Engineer: The target is a response regulator receiver domain-containing protein from Flavobacterium: MELPKKIFYLDDDLDDLYFFKEVVESLGHEVSIYINGKELLRSLNSKSVRPDIIFLDIRMPVFNGEEILQIIKKDDQFKDIPVVMISGYNSKSLVRQYLDAGANYLMKKPSSMADYKSSVERVLDIDWENFQAFA

The starting design is an 86-residue minibinder: SEREAEMALELAWALYLARKQMRADLRRRGDPTGDPSHLSLAEAERVIEEVLERVAPERERPFTPAERERIIRSFKEEVRAAKRAR

A model of the two together, with the target as the first chain:
């Protein structure tokens, strides 16, 4: 097994947060879950733990997901951290909106446990340095 | 074991779906908190049974009767515990 990754996940729904945590931990990784964007940003700015990847739910956090994304991507200290937007529903315009705003990937929440686990695993295995090189 | 870990995640998935349906049902009837203590045990059983039917076609193997009973009991106990804590 590779070294455990450290993940931050922001979602205003506790059920989503805890299930994501179960999946991530079943894959052998560590996750910090946040119910509001201020807490996530506070943890980033404390620099006690630097995440390898950040997942942001698109739904309605205290700050909307785009606002948190923009704050992260404008900060020279954090803009290189991959940010994945996670959504229960995607449209082409929504995908384009978040990619244009600087998101590195958009993951649709699958409708089955097996697909959810495999989708998270695939995203955690992306080689972000070479991701665009395959286009 | 790998099988036990997979079952634990399947239980977590079924409970996750049941909680989401329960909160949606409560919200539709004017309860925005989605508090599990507001669900009757009969409603809880209907919710988790509907979830089990919804996930069954996605599984390679059906839940055994013991696994099904465990999932149902777990969700009902979550509701019971919420009622006791009120």
């Amino acid at each position: 097994m590779e070294l455990p990754k450290k993940i931050f996940y922001l979602d205003d729904d506790l059920d989503d947060l805890y299930f994501f945590k179960e999946v991530v931990e079943s894959l052998g990784h560590e996750v910090s879950i946040y119910i509001n964007g201020k807490e996530l940003l506070r943890s980033l700015n404390s620099k006690s733990v630097r995440p390898d990847i950040i997942f942001l739910d698109i739904r309605m956090p205290v700050f909307n997901g785009e606002e948190i994304l923009q704050i992260i991507k404008k900060d020279d200290q954090f803009k290189d951290i991959p940010v994945v937007m996670i959504s229960g529903y995607n449209s082409k315009s929504l995908v384009r909106q978040y990619l244009d705003a600087g998101a590195n990937y958009l993951m649709k929440k699958p409708s089955s446990m097996a697909d959810y686990k495999s989708s998270v695993e695939r995203v955690l295995d992306i080689d972000w340095e070479n991701f665009q090189a395959f286009a | 074991s790998e099988r036990e870990a997979e079952m634990a995640l399947e239980l977590a998935w079924a409970l996750y779906l049941a909680r989401k349906q329960m909160r949606a049902d409560l919200r539709r009837r004017g309860d925005p908190t989605g508090d599990p203590s507001h669900l009757s045990l009969a409603e809880a059983e209907r919710v988790i049974e509907e979830v089990l039917e919804r996930v069954a076609p996605e599984r390679e193997r059906p839940f055994t009767p013991a696994e099904r009973e465990r999932i149902i009991r777990s969700f009902k106990e979550e509701v019971r515990a919420a009622k006791r804590a009120r």

Where do they meet?

Analyst: Mainly the binder's first helix lies against the target's acidic Asp13, Asp15, Asp16 and Glu22, its hydrophobic Phe19, Val23 and Met113, and nearby Ser111, Ser112 and Lys117. All structures and binding effects here are predictions from computer-modelled interfaces, not measurements.

Engineer: Which direction does predicted binding move with L9F and A12F in the binder?

Analyst: Sharply downward. In the starting design, Leu9 rests against the target's Glu22, Val23, Met113 and Lys117, and Ala12 against its Phe19. The variant has no reliable placement. Two added rings may crowd the interface, though neither can be blamed alone.

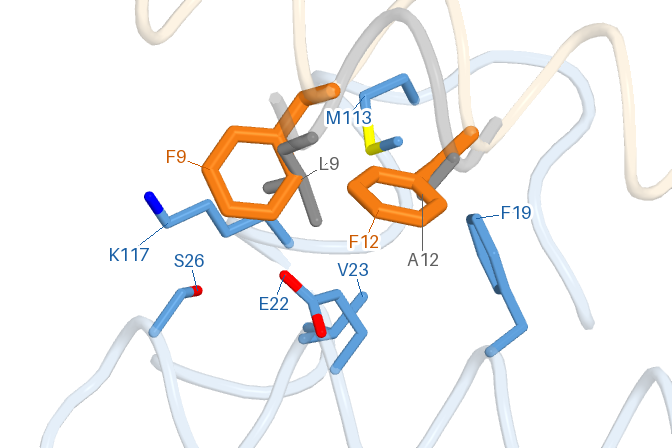
L9F and A12F near target Phe19, Val23 and Met113, with old side chains gray, new ones orange and target residues blue. The close-ups each come from a single predicted structure, whose polar contacts are dashed; the text counts only contacts that most of the models share.

Engineer: True or false: G34L is predicted to weaken binding.

Analyst: False; it barely shifts. Neither glycine nor leucine at this loop position keeps contact with the target. The starting design remains the best so far, the incumbent.

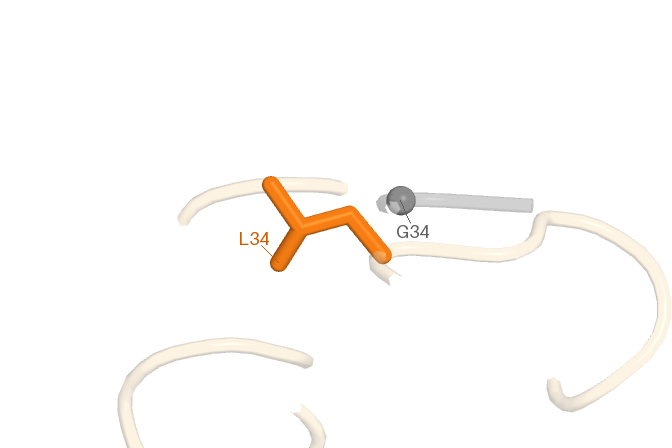
G34L, with no target residue close enough to draw.

Engineer: If Y16L were made, would predicted binding suffer?

Analyst: Yes, it would. Leucine keeps the binder's contacts with target Asp15 and Phe19, but loses tyrosine's packing and hydrogen bond with target Asp16. That loss apparently outweighs gains elsewhere, including salt bridges from binder Arg19 to target Asp15 and binder Arg23 to target Asp13.

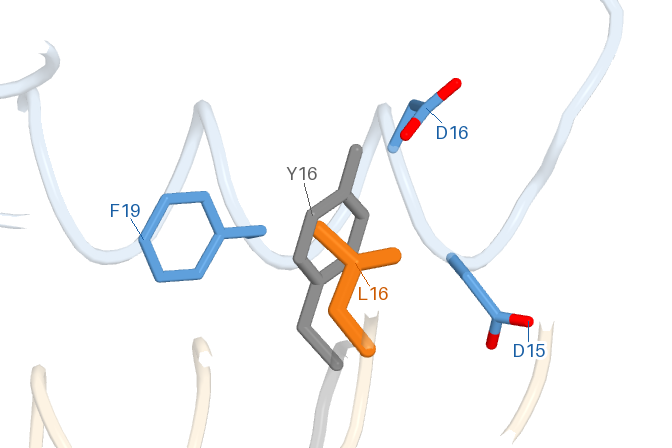
Y16L beside target Asp15, Asp16 and Phe19.

Engineer: Is the target expected to be bound less tightly after E10K and K20P?

Analyst: Yes, far less tightly. The binder's Glu10 lies against target Met113, and its Lys20 forms salt bridges with target Asp13 and Asp16. The variant finds no dependable pose. Proline removes that charge and may distort the helix, but the charge reversal at position 10 could contribute.

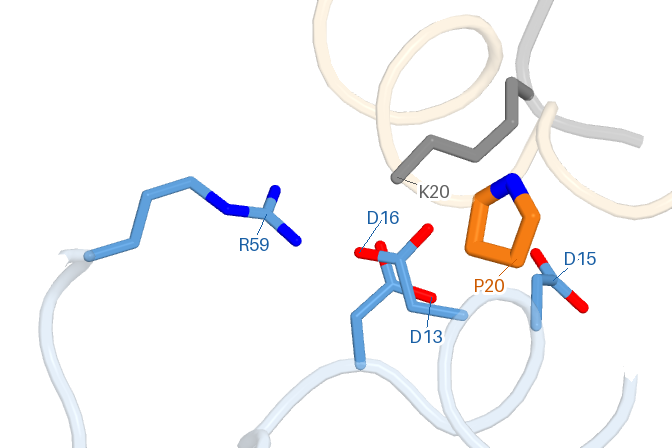
K20P laid onto the incumbent's pose, near target Asp13, Asp15, Asp16 and Arg59.

Engineer: Summarise the predicted binding consequence of A8K with A66G.

Analyst: Enhanced binding, so both replacements enter the incumbent. Neither alanine holds a steady contact. The binder's new Lys8 just brushes target Glu22, while its Gly66, in the third helix, makes no lasting contact. Charge attraction may help, but the evidence is thin and the replacements are not separated.

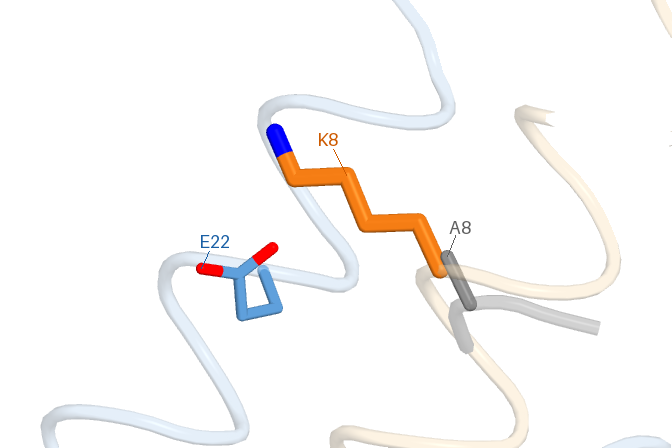
A8K beside target Glu22.

Engineer: Which way does computed binding go with H38R?

Analyst: It stays about flat, and the incumbent stands. Neither side chain in this binder loop steadily engages the target, so the added positive charge seems to lack a partner.

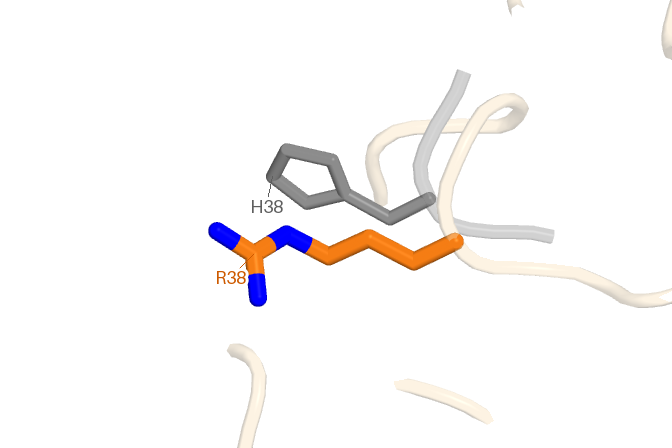
H38R, with no target residue within drawing range.

Engineer: True or false: K20L makes this a weaker binder in the predictions.

Analyst: True, much weaker. Leucine loses both salt bridges, to target Asp13 and Asp16, and holds no contact in their place. Because leucine suits helices, the missing charge is the likely cause. Those bridges seem well worth the binder's Lys20 sitting near the target's similarly charged Arg59.

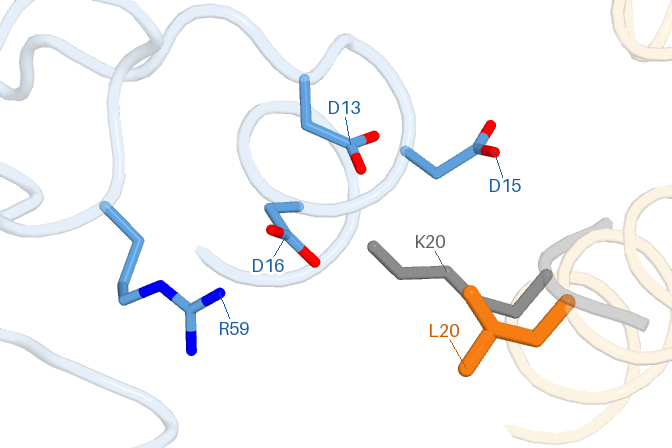
K20L among target Asp13, Asp15, Asp16 and Arg59.

Engineer: Would modelled binding suffer with E10W?

Analyst: No, it would improve, and Trp10 joins the incumbent. Both side chains touch target Met113, but a broad aromatic ring plausibly suits methionine better than a carboxylate does. The binder's Glu58 also gains a hydrogen bond to that methionine's backbone, while its Leu9 loses a contact with target Phe19.

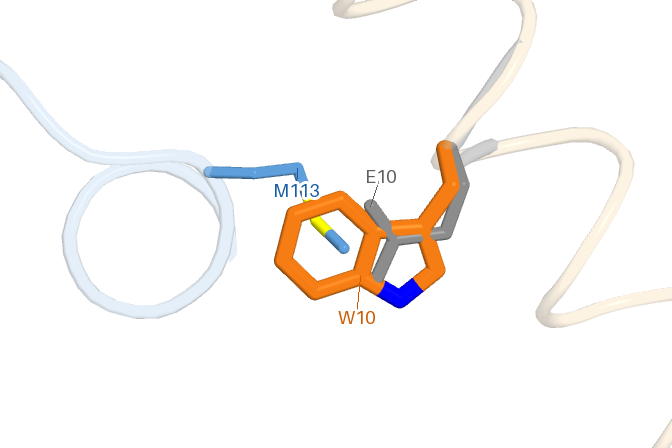
E10W against target Met113.

Engineer: Is the predicted hold on the target looser after W10M?

Analyst: Yes, looser, so Trp10 stays. Methionine still meets target Met113, and the binder's Leu9 regains target Phe19. Hydrophobicity alone seems insufficient; tryptophan's large, rigid face may be what helps.

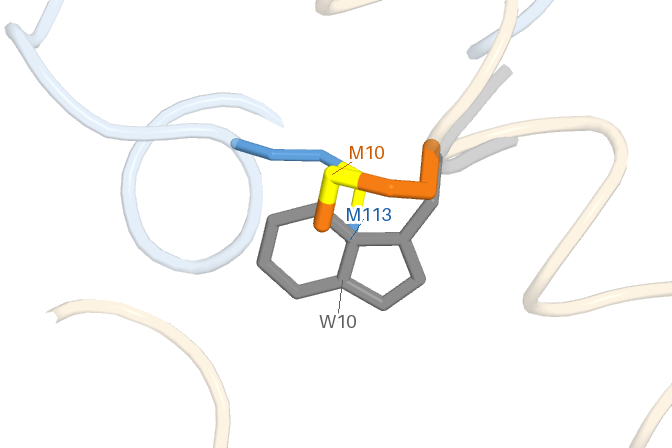
W10M against target Met113.

Engineer: Sum up the expected effect of E53R on binding.

Analyst: Essentially unaltered binding, and the replacement is not kept. This position in the binder's second helix has no steady target contact with either charge.

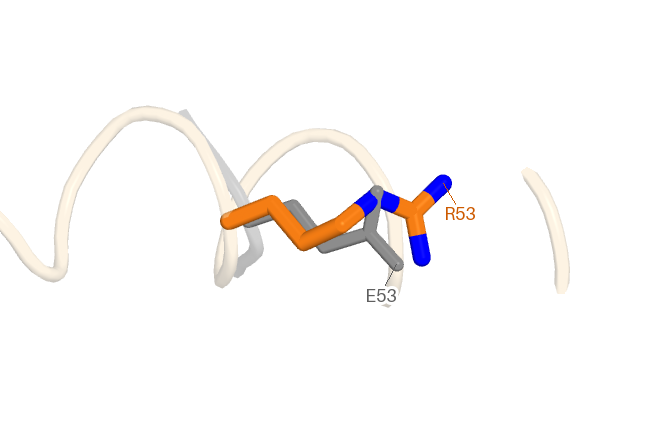
E53R, with no target residue near enough to show.

Engineer: Which direction does predicted binding take with L9I and E58M?

Analyst: Steeply downward. The binder's Ile9 keeps target Glu22, Val23 and Met113 but loses Lys117. Its Met58 gives up glutamate's contact with target Ser112 and the hydrogen bond to the Met113 backbone. Either loss could matter, and this trial cannot apportion them.

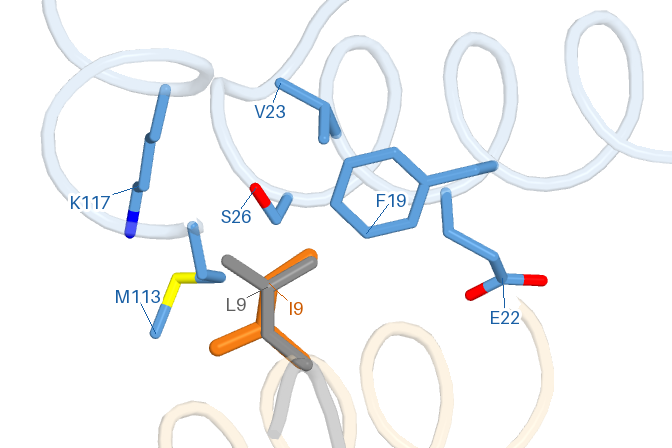
L9I near target Glu22, Val23, Met113 and Lys117.

Engineer: True or false: L9A with W13F lowers predicted affinity.

Analyst: True, by a large margin. The incumbent's Trp13 spans target Phe19, Ser111, Ser112 and Met113, and its Leu9 shares Met113. With both reduced in size, no trustworthy pose emerges. The pair probably leaves the hydrophobic centre underfilled, though their separate effects are unknown.

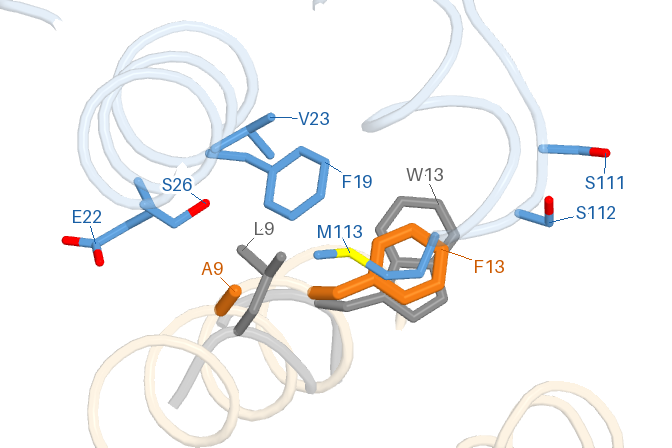
W13F and L9A near target Phe19, Val23, Ser112 and Met113.

Engineer: If L9Y and Y16K were made, would computed binding suffer?

Analyst: Yes, severely, and the variant's placement is uncertain. Tyrosine may be too bulky for the binder's Leu9 spot beside target Val23 and Met113. Lysine could complement the target's aspartates, but removes the ring resting on its Phe19. Either replacement might be responsible.

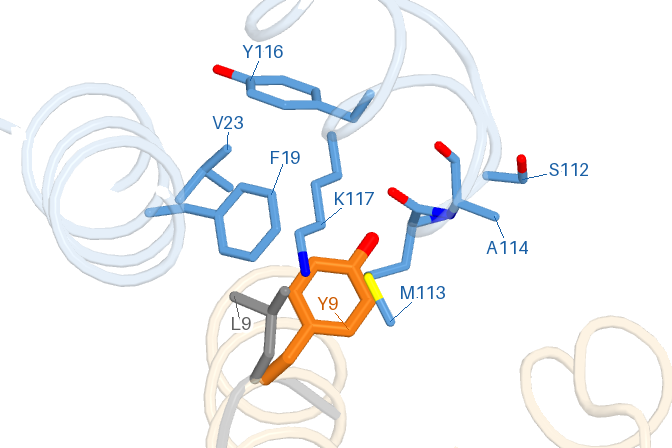
L9Y laid onto the incumbent's pose, near target Phe19, Val23, Met113 and Lys117.

Engineer: Will the target be held less tightly in the model after E58F?

Analyst: Yes, less tightly. Phenylalanine still touches target Ser112 but cannot accept the hydrogen bond from the target's Met113 backbone. With position 58 changed alone, this suggests the site prefers a polar acceptor to hydrophobic bulk.

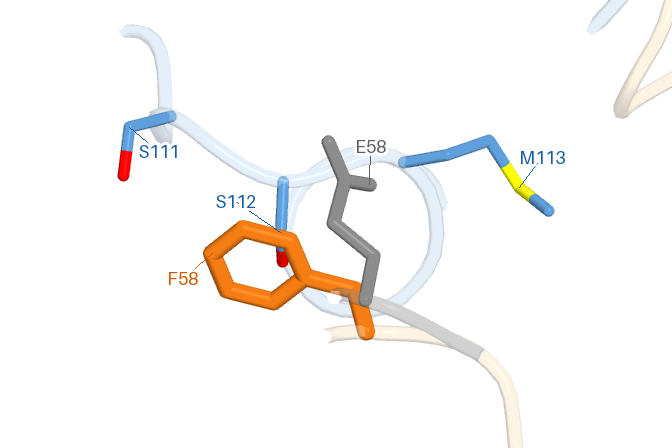
E58F beside target Ser111, Ser112 and Met113.

Engineer: Summarise what Y16I does to predicted binding.

Analyst: Greatly reduced binding. Like leucine, isoleucine keeps target Asp15 and Phe19 but loses Asp16 and its hydrogen bond. The binder's Arg19 gains a salt bridge with target Asp15, while its Ala12 loses a contact with target Glu22. Isoleucine's branching near the backbone may suit the helix poorly, though the leucine trial starts from a different incumbent.

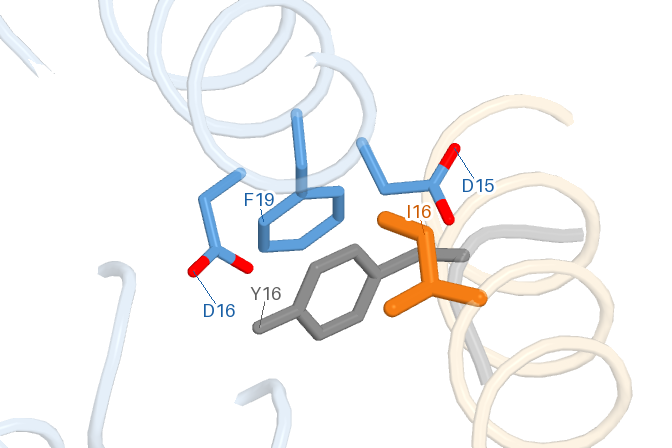
Y16I beside target Asp15, Asp16 and Phe19.

Engineer: Where does predicted binding move with W10Y and A12F?

Analyst: Downward. The binder's Tyr10 still meets target Met113, its Phe12 keeps alanine's contacts with target Phe19 and Glu22, and its Leu9 gains target Ser26. These contacts do not explain the decline. A smaller ring at 10 or crowding at 12 could each contribute.

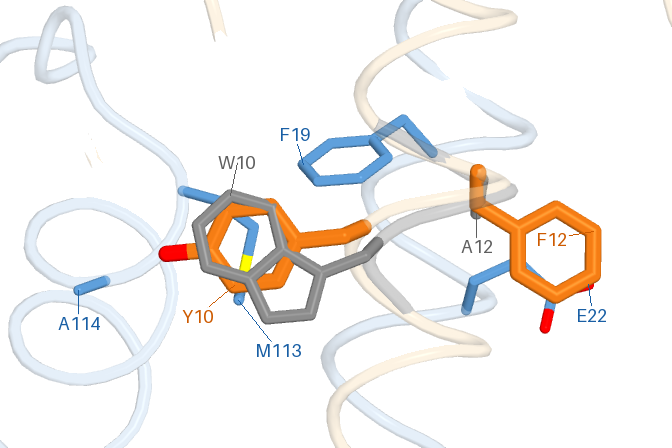
A12F and W10Y near target Phe19, Glu22, Met113 and Ala114.

Engineer: Which design is best overall?

Analyst: The one carrying A8K, E10W and A66G. It is predicted to bind far better than the start, with a confidently modelled interface.

Its sequence is: SEREAEMKLWLAWALYLARKQMRADLRRRGDPTGDPSHLSLAEAERVIEEVLERVAPERERPFTPGERERIIRSFKEEVRAAKRAR

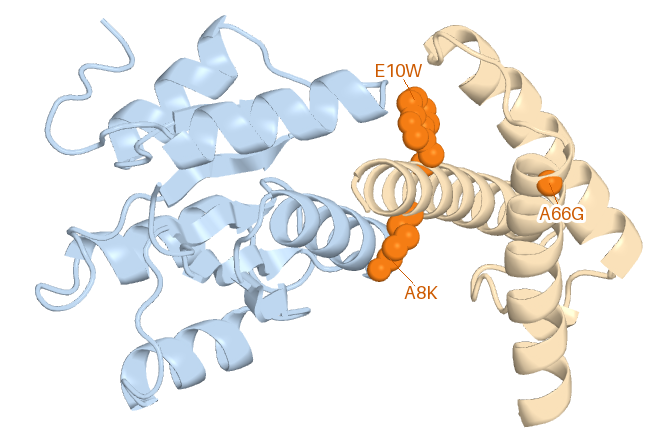
The final complex, with the target pale blue, the binder pale orange and side chains that differ from the start as orange spheres.

Engineer: What does this target want from a binder?

Analyst: The predictions favor a helix with a hydrophobic centre and polar partners around it. Binder Leu9, Trp10 and Trp13 cover target Met113, with Leu9 also reaching Val23, and Ala12 and Trp13 meeting Phe19. Tryptophan is the best side chain tried at 10. Support for Leu9, Ala12 and Trp13 comes only from paired replacements.

The clearest polar preferences are binder Tyr16 hydrogen-bonding to target Asp16, binder Lys20 pairing with target Asp13 and Asp16, and binder Glu58 accepting a hydrogen bond from the target's Met113 backbone. The binder's Arg19 and Arg23 meet target Asp15 but are never varied, and its Lys8 and Gly66 are favored only as a pair.

The predictions argue against hydrophobic replacements at binder positions 16, 20 and 58, and suggest caution over resizing the central side chains or putting proline in the helix. The replacements tried at 34, 38 and 53, which lack steady target contacts, make little difference.